A tryptophan on a helix of the heat shock protein HspQ is the landmark of this binding site, which also takes in nearby strands and loops. The binder is a 66-residue, three-helix miniprotein.

HspQ target: MVSTMKTAKFAIGQVVRHRLFPFRGIIFDVDPQFANTDEWYEAIPADVRPRKDQPFYHLLAENAETEYIAYVSEQNLLEDQSGEPVRHPQIKEMFDKKPDGRYAPKRQSRH

Starting binder: QIIELDIDEFKMAIADLLNIVQLNSGEKAEKLFKELVAPLKEYADRPEYREILEKMLSAFGLSIDQ

The two are predicted to dock like this:
Amino acid sequence: MVSTMKTAKFAIGQVVRHRLFPFRGIIFDVDPQFANTDEWYEAIPADVRPRKDQPFYHLLAENAETEYIAYVSEQNLLEDQSGEPVRHPQIKEMFDKKPDGRYAPKRQSRH
Amino acid sequence: QIIELDIDEFKMAIADLLNIVQLNSGEKAEKLFKELVAPLKEYADRPEYREILEKMLSAFGLSIDQ
């Protein structure tokens, strides 16, 4: 059963890092399957299109210099074991910091 | 060198880069592209990987050297 797109490895509030790129972040939303447009996906030549049947994660991300928003495939994320806090300005709006150092979502950031 | 991506993982890493660049704008997006494309370019000594990288970037008006 390869196509079950609802089994997510990571959870909202979890700190993750990219296996290749030098950034890490906090997950603030999860799509069970790729949610970019068909137009975006079909712009990629068919012979080099990536798979889209996996969870994708919305991150409040940071690198050494700045903070940004990322949308990243599950296959390229790893648990971040550094213990370092993430310094994205939207964290305080979206999460409560728990006594154990983890982040719990407040309310959905939507209307 | 520590982590070697297979072709499917490499395609997906490029897609991750493209999604990140699309979600950000202006100077931030340009700077992120330069920073994120650098580790991908380390695979470009291999023709299969270079071709994939160039094809996917060019689909969005980007270039490995820009």
């Amino acid at each position: 059963m390869v196509s079950t797109m609802k089994t997510a490895k990571f959870a909202i509030g979890q700190v993750v890092r990219h296996r290749l790129f030098p950034f890490r972040g906090i997950i603030f939303d999860v799509d069970p399957q790729f949610a970019n447009t068909d137009e975006w996906y079909e712009a990629i030549p068919a012979d080099v299109r990536p798979r889209k049947d996996q969870p994708f994660y919305h991150l409040l991300a940071e690198n050494a210099e700045t903070e940004y928003i990322a949308y990243v495939s599950e296959q390229n994320l790893l648990e971040d074991q550094s213990g370092e806090p993430v310094r994205h300005p939207q964290i305080k709006e979206m999460f409560d910091k728990k006594p154990d150092g983890r982040y719990a979502p407040k309310r959905q950031s939507r209307h | 060198q520590i982590i070697e991506l297979d072709i499917d993982e490499f395609k997906m890493a490029i897609a991750d880069l493209l999604n990140i660049v699309q979600l950000n704008s202006g100077e931030k997006a340009e700077k992120l592209f330069k920073e994120l494309v650098a580790p991908l370019k380390e695979y470009a000594d291999r023709p299969e990987y270079r071709e994939i990288l160039e094809k996917m970037l060019s689909a969005f008006g980007l270039s490995i050297d820009q």

All structures here, and all verdicts on whether binding rises, falls or holds, are computed rather than measured. Each trial makes substitutions in the template, meaning the best binder so far.

## Trial 1: Gln22 and Lys31

Gln22 to Arg comes with Lys31 to Arg. Gln22 hydrogen-bonds to target Asn36 and Trp40, and Lys31 forms a salt bridge with target Glu65. The pair ranks about level with the template, which stays. Arg22 keeps the Asn36 bond and lies against Trp40, while Arg31 has no steady partner, suggesting that the salt bridge is dispensable.

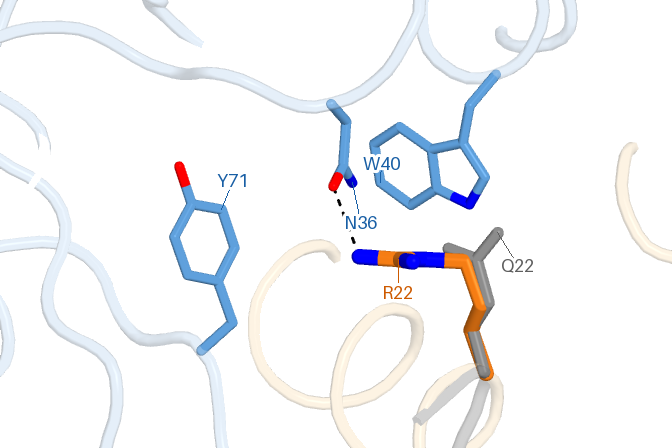
Gln22 to Arg, with the old side chain in gray, the new one in orange, and target Asn36, Trp40 and Tyr71 in blue. Throughout, dashed lines are the polar contacts of just the one model drawn; the text follows the consensus of the predictions, so the two can differ.

## Trial 2: Leu17 and Phe60

Leu17 to Glu alters a contact with target Phe21, and Phe60 to Tyr alters a ring resting on target Trp40, Ala43 and Ile44. Predicted binding is essentially unchanged, and neither is kept. Both retain their neighbors, and Tyr60 adds a hydrogen bond to the Trp40 backbone. The effects may be small, or may cancel.

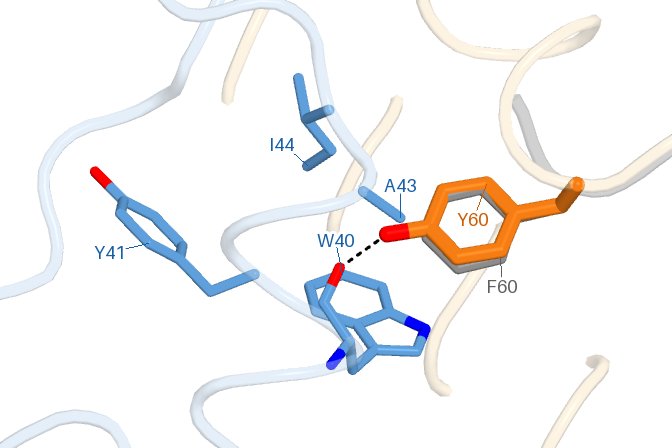
Phe60 to Tyr beside target Trp40, Tyr41, Ala43 and Ile44.

## Trial 3: Glu9 and Leu23

Glu9 to Asp shortens the salt-bridge partner of target Arg19, while Leu23 to Phe enlarges a residue lying along target Ile69, Ala70 and Tyr71. The result is computed to be neutral, so the template stands. Asp9 keeps the bridge and gains hydrogen bonds to target Gln75 and Asn76, and Phe23 shifts to target His58 and Tyr71. Binder Ala15 loses target Pro50, so gains and losses plausibly balance.

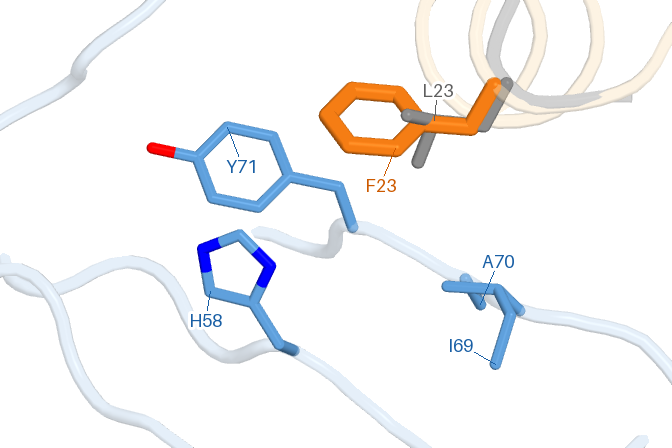
Leu23 to Phe with target His58, Ile69, Ala70 and Tyr71.

## Trial 4: Leu36 and Phe60

Leu36 to Ala trims a side chain touching target Phe21 and Phe23, and Phe60 to His changes the ring on the Trp40 helix. The ranking hardly moves, and both are set aside. Ala36 reaches only Phe21, and His60 only Trp40, including a bond to its backbone. A new contact between binder Ala59 and target Ile44 may partly compensate.

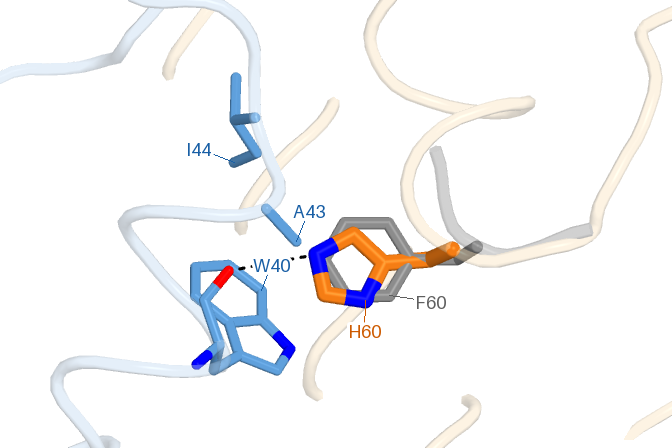
Phe60 to His near target Trp40, Ala43 and Ile44.

## Trial 5: Met56

Met56 to Gln puts an amide where the third helix meets target Ile44, Val48 and Pro50. Affinity is expected to stay similar, and Met56 remains. The glutamine gives up Pro50 but hydrogen-bonds to the Val48 backbone, apparently an even trade.

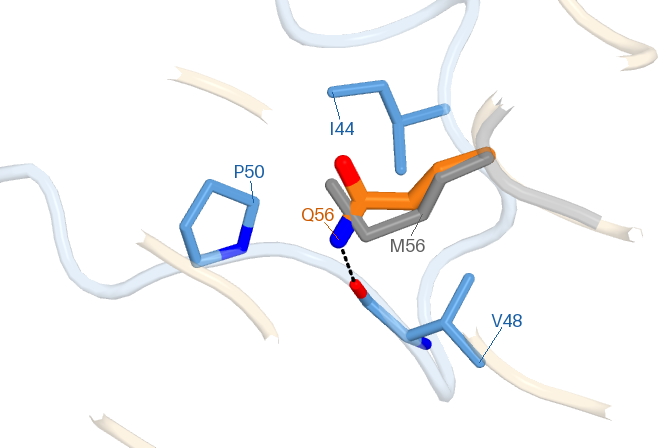
Met56 to Gln with target Ile44, Val48 and Pro50.

## Trial 6: Ile3

Ile3 to Trp enlarges a residue near the binder's N-terminus that only grazes target Arg19. It ranks much the same and is not adopted. The tryptophan also just brushes Arg19, probably sitting too far out to use its bulk.

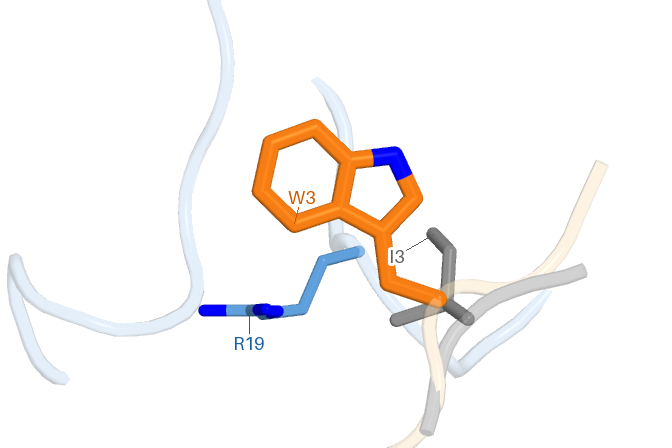
Ile3 to Trp near target Arg19.

## Trial 7: Leu5 and Glu35

Leu5 to Glu changes a loop residue leaning on target Arg19, and Glu35 to Tyr replaces a hydrogen-bond partner of target Asn63. No real change in binding is predicted, so the template holds. Glu5 makes no lasting contact. Tyr35 meets target Pro22, Asn63 and Glu65 and bonds to the Pro22 backbone, perhaps offsetting lost contacts such as binder Pro39 with target Leu20.

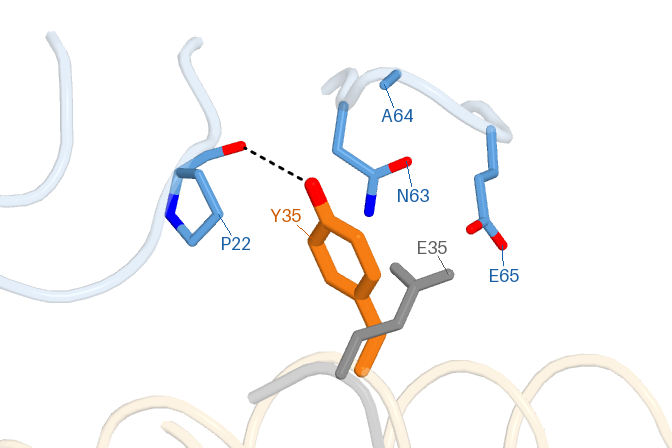
Glu35 to Tyr among target Pro22, Asn63, Ala64 and Glu65.

## Trial 8: Ile3 again

Ile3 to Glu places an acid where isoleucine skims target Arg19. The computed effect is negligible, and Ile3 stays. Glu3 finds no stable partner, a reminder that a nearby opposite charge does not guarantee a salt bridge.

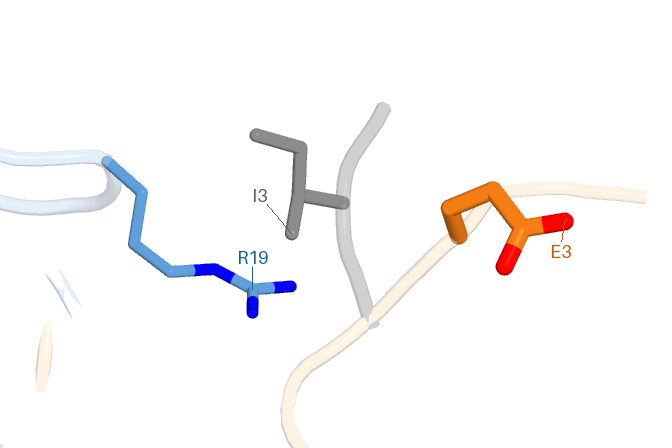
Ile3 to Glu near target Arg19.

## Trial 9: Ile52

Ile52 to Tyr swaps a third-helix residue that touches target Val48. The variant ranks alongside the template without replacing it. Although binder Lys11 gains a bond to the target Arg49 backbone, Tyr52 still touches only Val48, so the ring seems to add little.

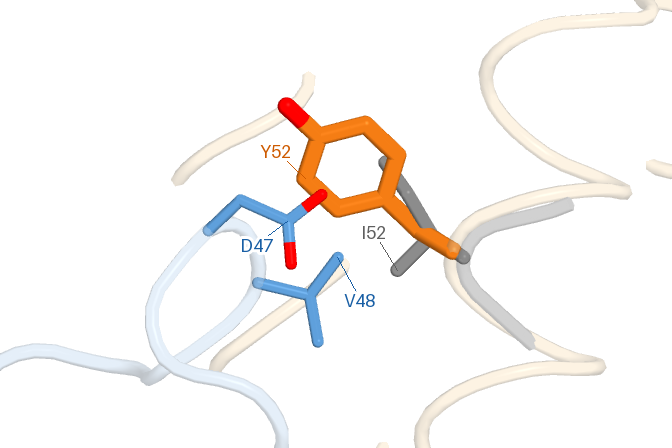
Ile52 to Tyr beside target Asp47 and Val48.

## Trial 10: Glu35

Glu35 to Ser shortens the second-helix residue bonded to target Asn63. Binding is predicted to hold steady, and the template is retained. Serine scarcely reaches Asn63, and the bridge from binder Lys31 to target Glu65 disappears, suggesting that this polar edge contributes little.

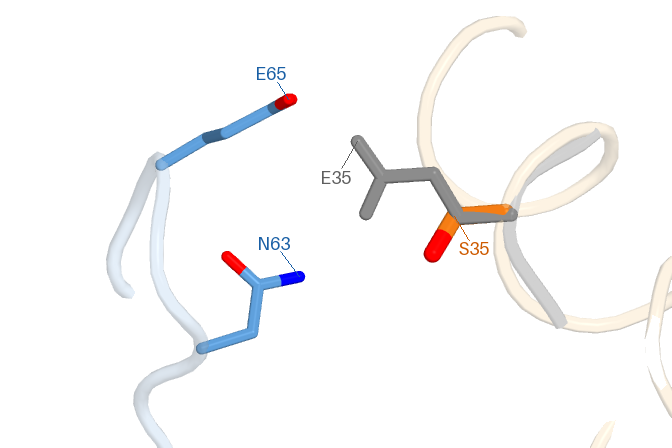
Glu35 to Ser with target Asn63 and Glu65.

## Trial 11: Met12 and Leu36

Met12 to Gln is paired with Leu36 to Met. Met12 sits among target Pro50, Phe56, Ser73 and Gln75, and Leu36 against target Phe21 and Phe23. The pair is predicted to improve binding and becomes the template. Gln12 keeps those neighbors except Pro50, while Met36 additionally reaches target Tyr68. An amide may suit the partly polar surroundings, and flexible methionine the aromatic cluster, but their contributions cannot be separated.

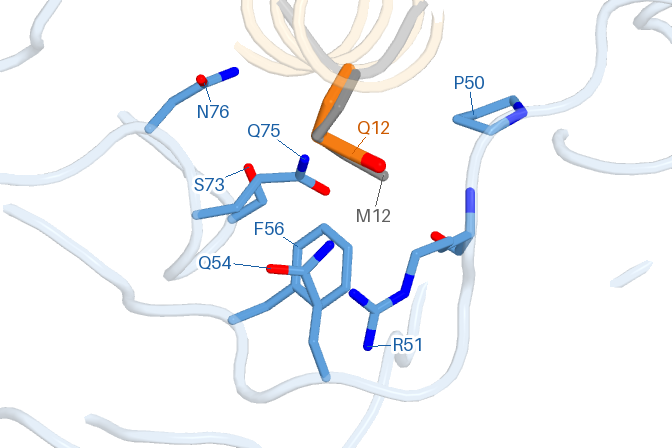
Met12 to Gln amid target residues including Pro50, Phe56, Ser73 and Gln75.

## Trial 12: Ala13 and Pro39

Ala13 to Leu comes with Pro39 to Val. Ala13 is only in glancing contact with target His18, Leu20, Phe21 and Asn76, and Pro39 rests on Leu20 and Phe21. This design ranks better, and both substitutions carry forward. Leu13 settles against Leu20 and Asn76, Val39 keeps the proline's partners, and binder Gln12 gains a bond to the target Arg51 backbone while losing Phe56. Filling a gap could explain the gain, as could removing a proline from a helix.

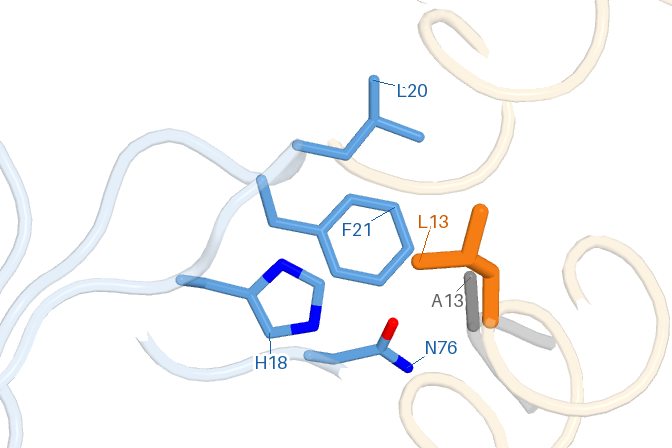
Ala13 to Leu with target His18, Leu20, Phe21 and Asn76.

## Trial 13: Glu9

Glu9 to Leu removes the charge paired with target Arg19. It is predicted to impair binding and is dropped. Leucine touches Arg19 and target Gln75 but cannot form the bridge, and binder Asp16 loses a hydrogen bond to target Ser73. Since Asp was tolerated here earlier, charge probably matters more than length.

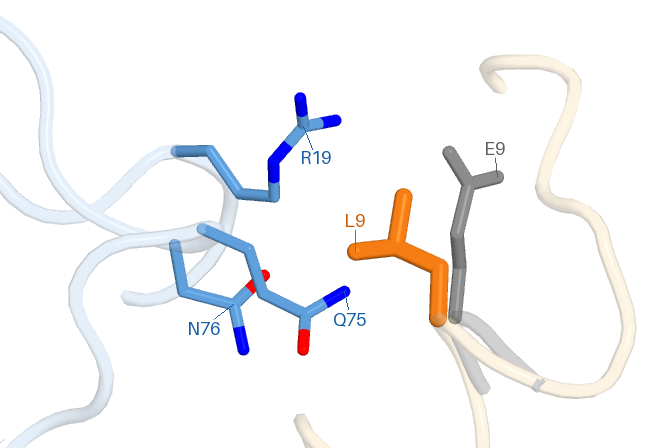
Glu9 to Leu beside target Arg19, Gln75 and Asn76.

## Trial 14: Asn19 and Met36

Asn19 to Thr accompanies Met36 to Arg. Asn19 bonds to target Asn36 and touches Trp40 and Tyr71, while binder Met36 lies among target Phe21, Phe23 and Tyr68. The variant is predicted to bind far more weakly, so the template stays. Thr19 trades the Asn36 bond for one to the Tyr71 backbone and reaches target Phe34. Arg36 bonds to Tyr68 but leaves Phe23, and binder Asp16 again loses a bond to target Ser73. A charge in the aromatic cluster may be costly, though threonine, a poor helix former, could share the blame.

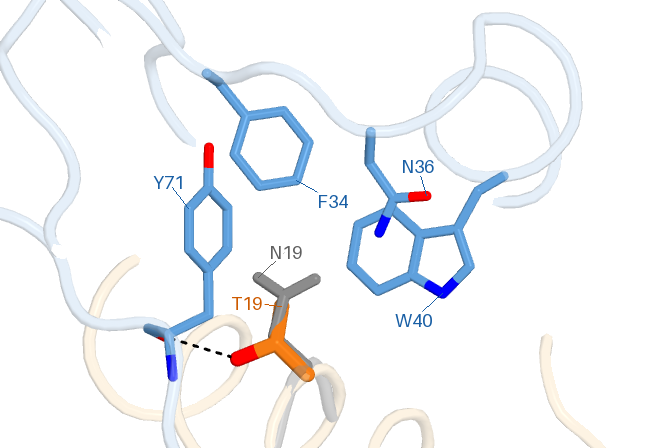
Asn19 to Thr with target Phe34, Asn36, Trp40 and Tyr71.

## Trial 15: Gln12 and Leu32

Gln12 to Glu is combined with Leu32 to Lys. In the template, Gln12 touches target Pro50, Arg51 and Gln75 and bonds to the Arg51 backbone, while Leu32 leans on target Tyr68. The pair is computed to be strongly unfavorable and is discarded. Glu12 keeps the backbone bond and adds one to target Gln54, and Lys32 still meets Tyr68. However, binder Met36 loses target Phe23 and Tyr68, and binder Asp16 loses a bond to target Ser73. Partly burying either new charge may cost more than the added bond repays.

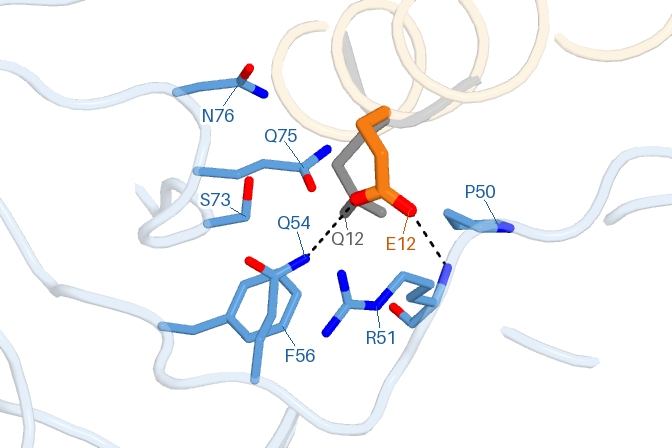
Gln12 to Glu amid target residues including Pro50, Arg51, Gln54 and Gln75.

## Trial 16: Ala15

Ala15 to Phe enlarges a first-helix residue that touches only target Pro50. It is expected to enhance affinity and is kept. The ring contacts target Phe34, Trp40, Tyr41, Ile44, Pro50 and Phe56. Nearby, binder Gln12 gains a bond to target Ser73, while binder Asn19 loses its bond to target Asn36. This lone substitution earns the credit, most likely by filling a hydrophobic pocket that alanine leaves open.

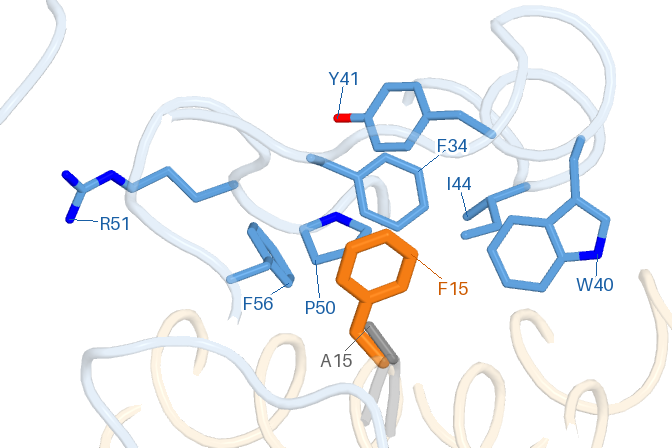
Ala15 to Phe amid target residues including Phe34, Trp40, Tyr41, Ile44, Pro50 and Phe56.

## The resulting design

The best design comes from trial 16 and carries Gln12, Leu13, Phe15, Met36 and Val39. It ranks far better than the start, and its interface is predicted with confidence.

Final binder: QIIELDIDEFKQLIFDLLNIVQLNSGEKAEKLFKEMVAVLKEYADRPEYREILEKMLSAFGLSIDQ

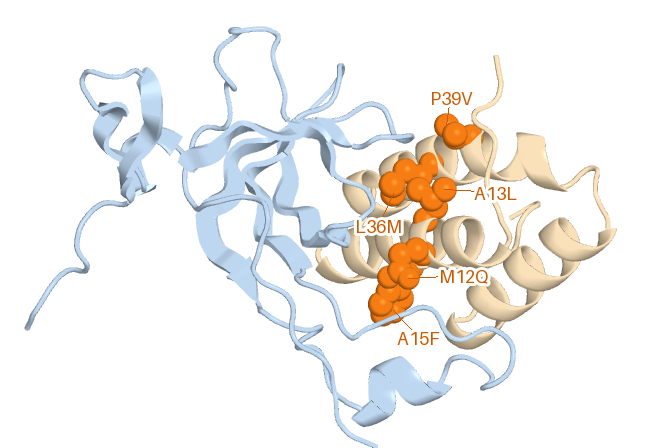
The final complex, with HspQ in pale blue, the binder in pale orange and side chains that differ from the start as orange spheres.

## What HspQ wants from a binder

The predictions favor an interface carried by the binder's first helix, with an aromatic ring at position 15 in the pocket beside target Trp40 and an acid at 9 facing target Arg19. Gln12 and Leu13 are favored too, although each arrived with another substitution. Binder Asp16 bonds to target His18, Ser73 and Asn76. It is never substituted, but every lower-ranking variant loses a bond between it and Ser73, so that network looks worth preserving.

On the second helix, the favored design has nonpolar side chains at 32, 36 and 39, covering target Tyr68, Phe21 and Leu20. The third helix covers target Trp40, Ile44 and Val48 and tolerates the substitutions tried at 52, 56 and 60, while peripheral positions 3, 5, 31 and 35 appear to offer little. The predictions argue against removing the acid at 9 and, with the caution due to paired substitutions, against threonine at 19 or new charges at 12, 32 and 36.